User: The target is the Tir chaperone family protein CesT: MAIAEQLYHKLQPLFKQLNVPAIELNPHGYYALTLEGGQEVFLELTENRDLVMMGMLPLPENPGEALLLELLQANLNIEQQPAIIIAADKERAQLVLWTSLPLNELHHDTLIFLFERLVLTLSVIGRWCQPAVPQGRQATTVEEKRLLQRRHVEALMSQRKNNTEERI

The starting design is a 64-residue minibinder: RLKVRPRLERTEDGYDVISTITNEDGNSYTFTFFIDADDLESGGFDEDEDEEAILLAIALYLLR

Where do they meet?

Model: The binder's three strands and helix cover a target helix spanning I112 to W128, along with the L33 to E36 strand and stretches around L18 and A74. Every structure and outcome here is computed from models of the complex, not measured.

User: Binder V4 rests against target L35 and S123, while L62 grazes target Q80, R117 and L120. What does V4A+L62F do?

Model: It is predicted to bind worse. A4 only brushes target V119 and S123, and F62 makes a backbone hydrogen bond to R117. Lost packing at position 4 may be responsible, but the mutations are not separated here.

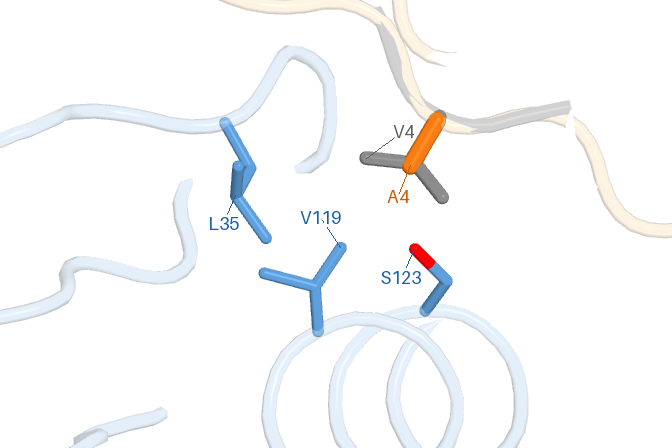
V4A beside target L35, V119 and S123, with the old side chain gray, the new one orange and target residues blue. In every panel, a dashed line is a polar contact in that particular model; a bond that most other predictions lack is treated as absent in the text.

User: Binder Y29 touches target Q17 and hydrogen-bonds to E116. What about Y29F?

Model: Predicted binding is far worse. The ring still meets Q17, but without the hydroxyl the E116 bond is gone, which likely explains the drop.

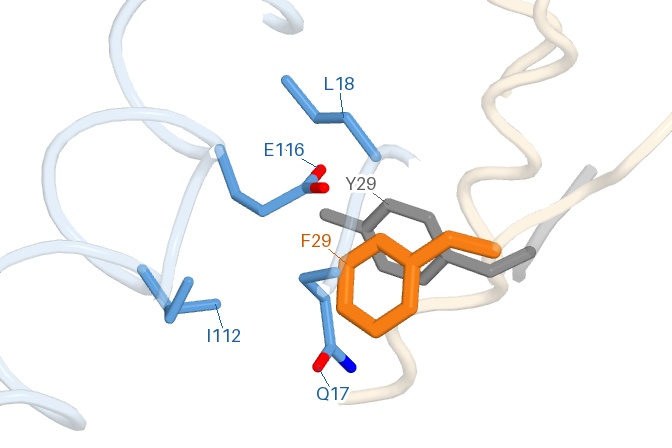
Y29F with target Q17, L18, I112 and E116.

User: Binder R1 lies against target T34 and E36, hydrogen-bonding to the E36 backbone. How does R1Q fare?

Model: This variant is predicted to bind better and becomes the current lead. Q1 loses that bond but touches target L35 as well as T34 and E36. A shorter, neutral side chain may fit this strand more comfortably.

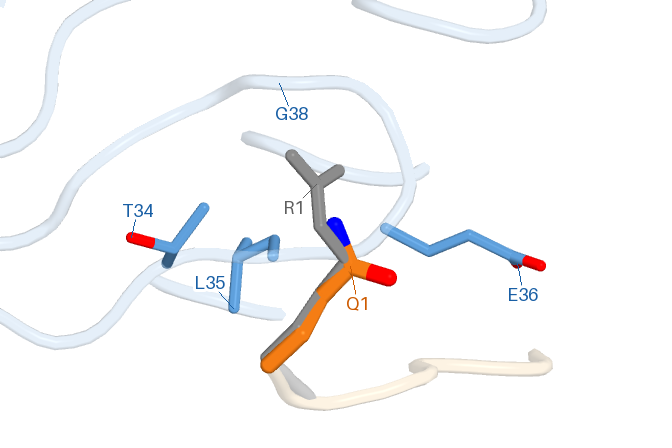
R1Q near target T34, L35 and E36.

User: Next is F31I, where the binder's ring contacts target E116 and L120.

Model: The prediction is much worse binding. I31 reaches only E116, and binder Y29 loses its hydrogen bond to that residue. The ring probably both covers the helix and supports the neighboring tyrosine.

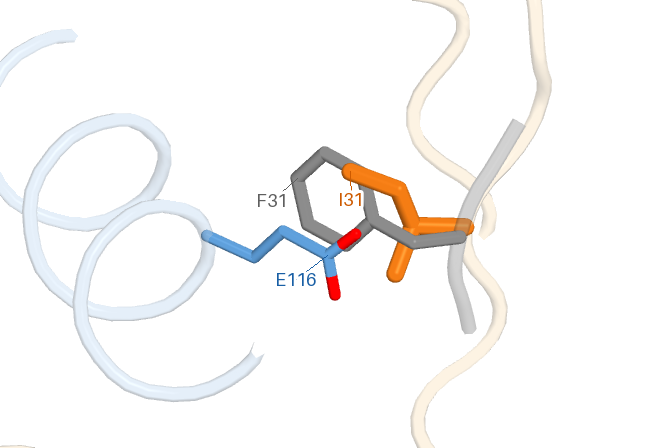
F31I beside target E116, with the old binder laid onto the new pose.

User: Binder K3 leans on target E36. And K3H?

Model: It is expected to bind worse, even though H3 adds a hydrogen bond to E36. Giving up a positive charge beside a glutamate may cost more than the bond returns.

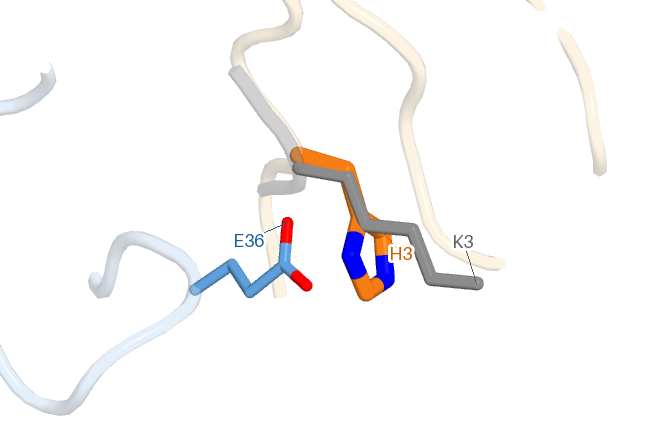
K3H next to target E36.

User: Binder F33 contacts target F113, E116, R117 and L120, and L62 has a backbone hydrogen bond to R117. What happens with F33Y+L62W?

Model: Predicted binding is about unchanged, so the lead stays. Y33 merely skims target Q80, and W62 makes a backbone hydrogen bond to Q80. The contacts don't explain why losing so much packing is tolerated.

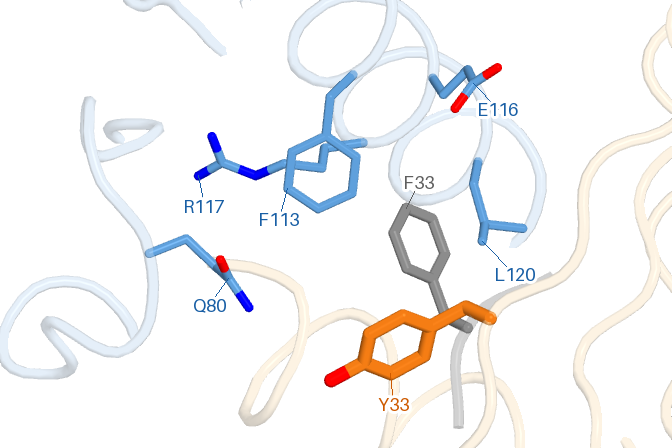
F33Y with target Q80, F113, E116, R117 and L120.

User: L55, in the binder's helix, sits against target V124. What does L55E do?

Model: Binding is predicted to get worse. E55 forms a salt bridge with target R127 but leaves V124. An exposed charge pair is probably a poor trade for hydrophobic contact.

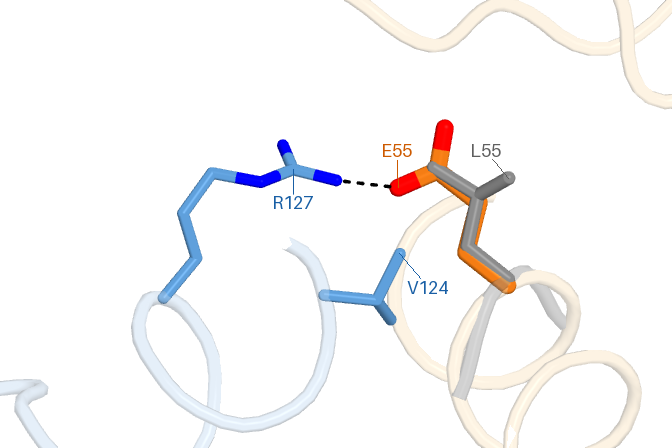
L55E beside target V124 and R127.

User: Binder S19, on the middle strand, only grazes target L120. How about S19A?

Model: The model gives essentially the same binding, and the mutation is not kept. A19 has no consistent target contact, suggesting the serine hydroxyl adds little.

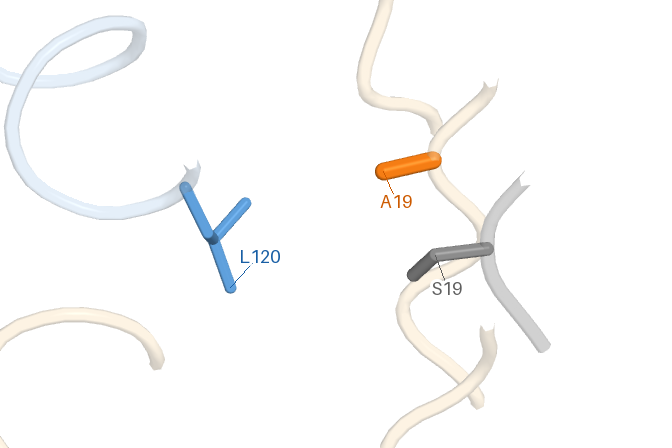
S19A near target L120.

User: What about V4A alone? The binder's valine meets target L35 and S123, with a backbone hydrogen bond to S123.

Model: It is predicted to bind far worse. A4 makes only glancing contact with target E36, V119 and S123, so it seems too small to fill the space between strand and helix. L62F may have softened the loss earlier, though that variant also had R1.

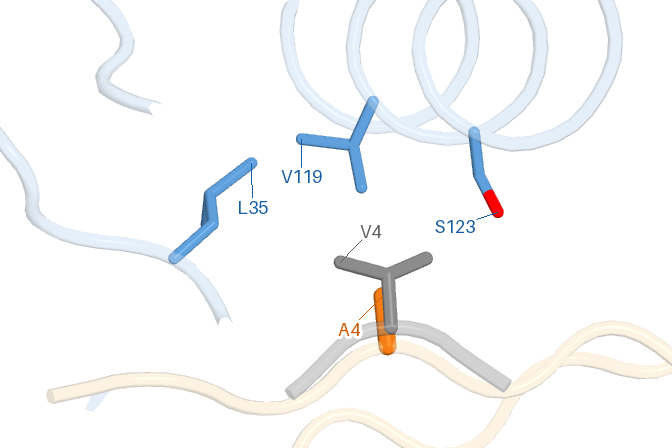
V4A with target L35, V119 and S123.

User: In the current lead, Y29 touches target Q17 and L18 and bonds to E116, while A59 contacts V124. What comes of Y29L+A59I?

Model: Far worse binding is predicted, with the binder sitting differently. L29 keeps only Q17, while I59 meets target L120, T121, V124 and I125. Losing the E116 bond fits the Y29F result, but the bulkier I59 could also displace the binder.

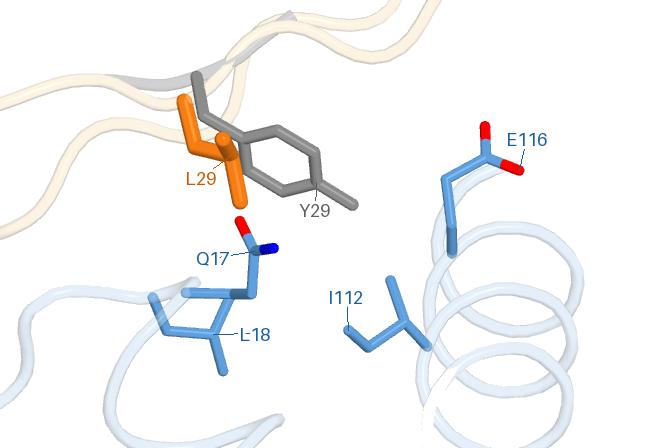
Y29L with target Q17, L18, I112 and E116.

User: Binder Q1 runs along target T34, L35 and E36. And Q1I?

Model: That one is predicted to bind worse. I1 retains T34 and E36 but not L35. An unbranched polar side chain may suit this chain end better.

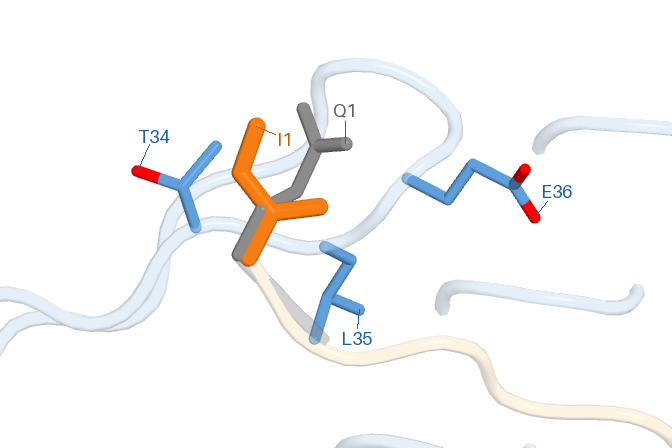
Q1I near target T34, L35 and E36.

User: Y29F+F33A changes the binder's tyrosine by target Q17, L18 and E116, and its ring over F113, E116, R117 and L120. What is the result?

Model: Predicted binding is much worse, and the model finds no reliable placement from which to read contacts. Y29F was already damaging alone, so the share due to F33A is unclear.

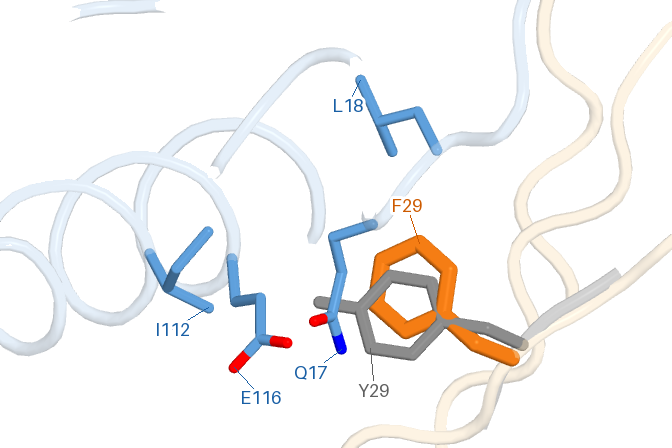
Y29F with target Q17, L18, I112 and E116.

User: Back at binder F31, over target E116 and L120, how does F31L fare?

Model: It is expected to bind far worse. The binder moves, L31 meets target I112 and E116, and Y29 loses its E116 bond. As with isoleucine, hydrophobicity apparently cannot replace the flat ring.

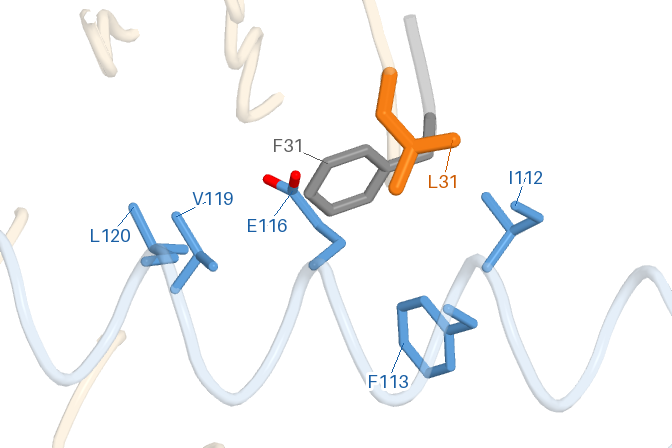
F31L among target I112, F113, E116, V119 and L120.

User: Both binder Y29 and F31 contact target E116, with Y29 also on Q17 and L18, and F31 on L120. What about Y29H+F31R?

Model: The pair is predicted to bind worse, again with the binder repositioned. H29 hydrogen-bonds to the target Q17 backbone, while R31 touches F113 and forms a salt bridge with E116. That bridge may partly replace the tyrosine's bond, though neither mutation is isolated.

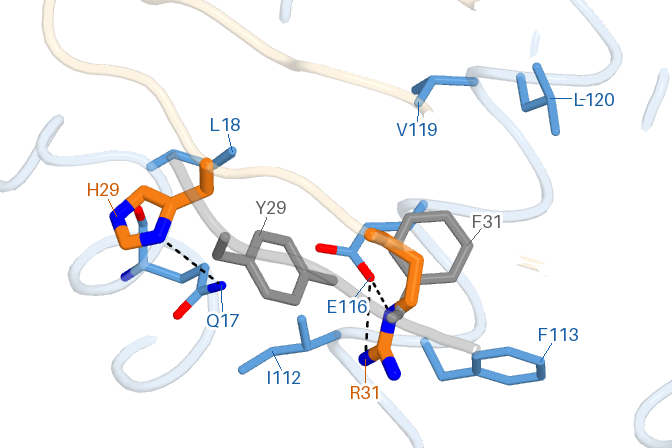
Y29H+F31R among target Q17, L18, F113, E116 and L120.

User: What does S19E do, given the binder serine's faint contact with target L120?

Model: The prediction is worse binding. E19 lies against L120 and hydrogen-bonds to its backbone, but binder V17 and F31 both lose L120. The longer, charged side chain probably crowds out these hydrophobic neighbors.

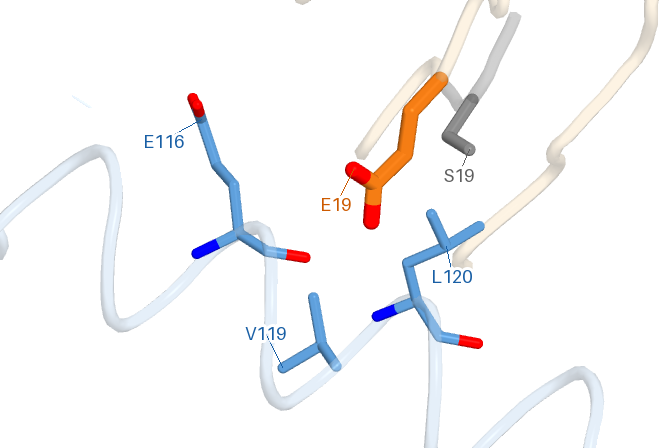
S19E near target E116, V119 and L120.

User: L56, in the binder's helix, contacts target V124, I125 and W128. How about L56I?

Model: Binding is predicted to be better, making this the current lead. I56 keeps V124 and W128 but loses I125, while binder L60 gains target W128, Y61 gains E79 and R64 gains A74. The different branching may let the helix settle more favorably.

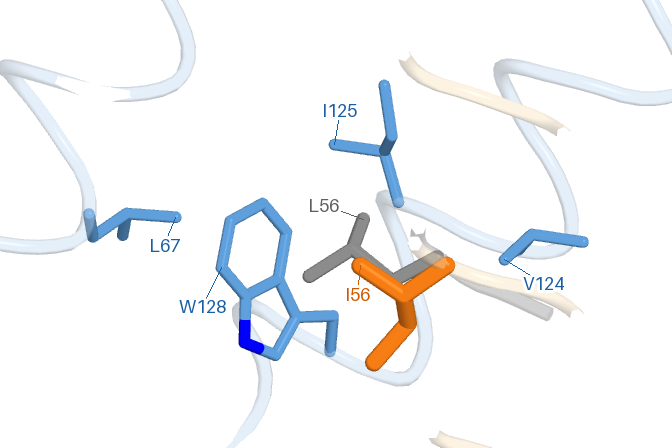
L56I with target L67, V124, I125 and W128.

User: Binder S19 brushes target L120, and N23 hydrogen-bonds to the backbone of target L18 and N19. What happens with S19T+N23W?

Model: This variant is predicted to bind better and takes the lead. T19 still just skims L120. W23 keeps both hydrogen bonds and spreads across target N19, V20, P21 and L33. Its broad ring is the likelier source of the gain, but the two mutations appear only together.

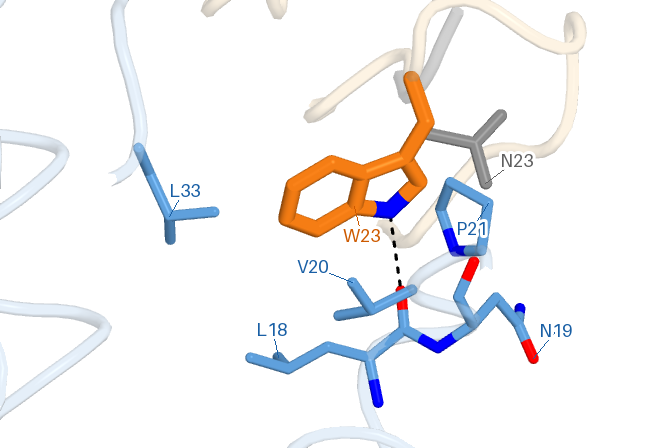
N23W with target L18, N19, V20, P21 and L33.

User: Which design is best overall?

Model: The one carrying R1Q+S19T+N23W+L56I, which is predicted to bind far better than the start, with a confidently modelled interface.

Its sequence is: QLKVRPRLERTEDGYDVITTITWEDGNSYTFTFFIDADDLESGGFDEDEDEEAILIAIALYLLR

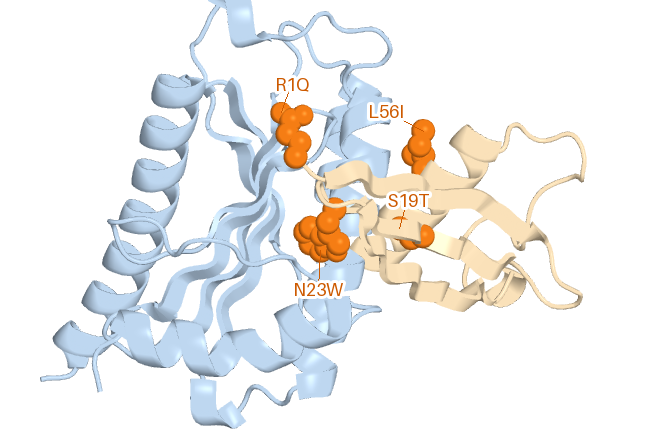
The final complex, with the target pale blue, the binder pale orange and side chains that differ from the start as orange spheres.

User: What does this target want from a binder?

Model: The predictions favor tyrosine at binder position 29, hydrogen-bonded to target E116, with phenylalanine at 31 covering E116 and L120. They favor valine at 4, between target L35 and S123, and hydrophobic side chains on the binder's helix: leucine at 55 against V124, and isoleucine at 56 against V124 and W128.

Along the target strand, glutamine is preferred at binder position 1 and lysine at 3. Position 19 seems best kept small and uncharged, and tryptophan at 23 probably helps by covering the target's N19 to P21 loop. Binder F33 makes broad contact, but its necessity is unproven.

The predictions argue against removing the binder's Y29 hydroxyl, replacing F31 with an aliphatic residue, shrinking V4, or trading hydrophobic contact for a new salt bridge or hydrogen bond.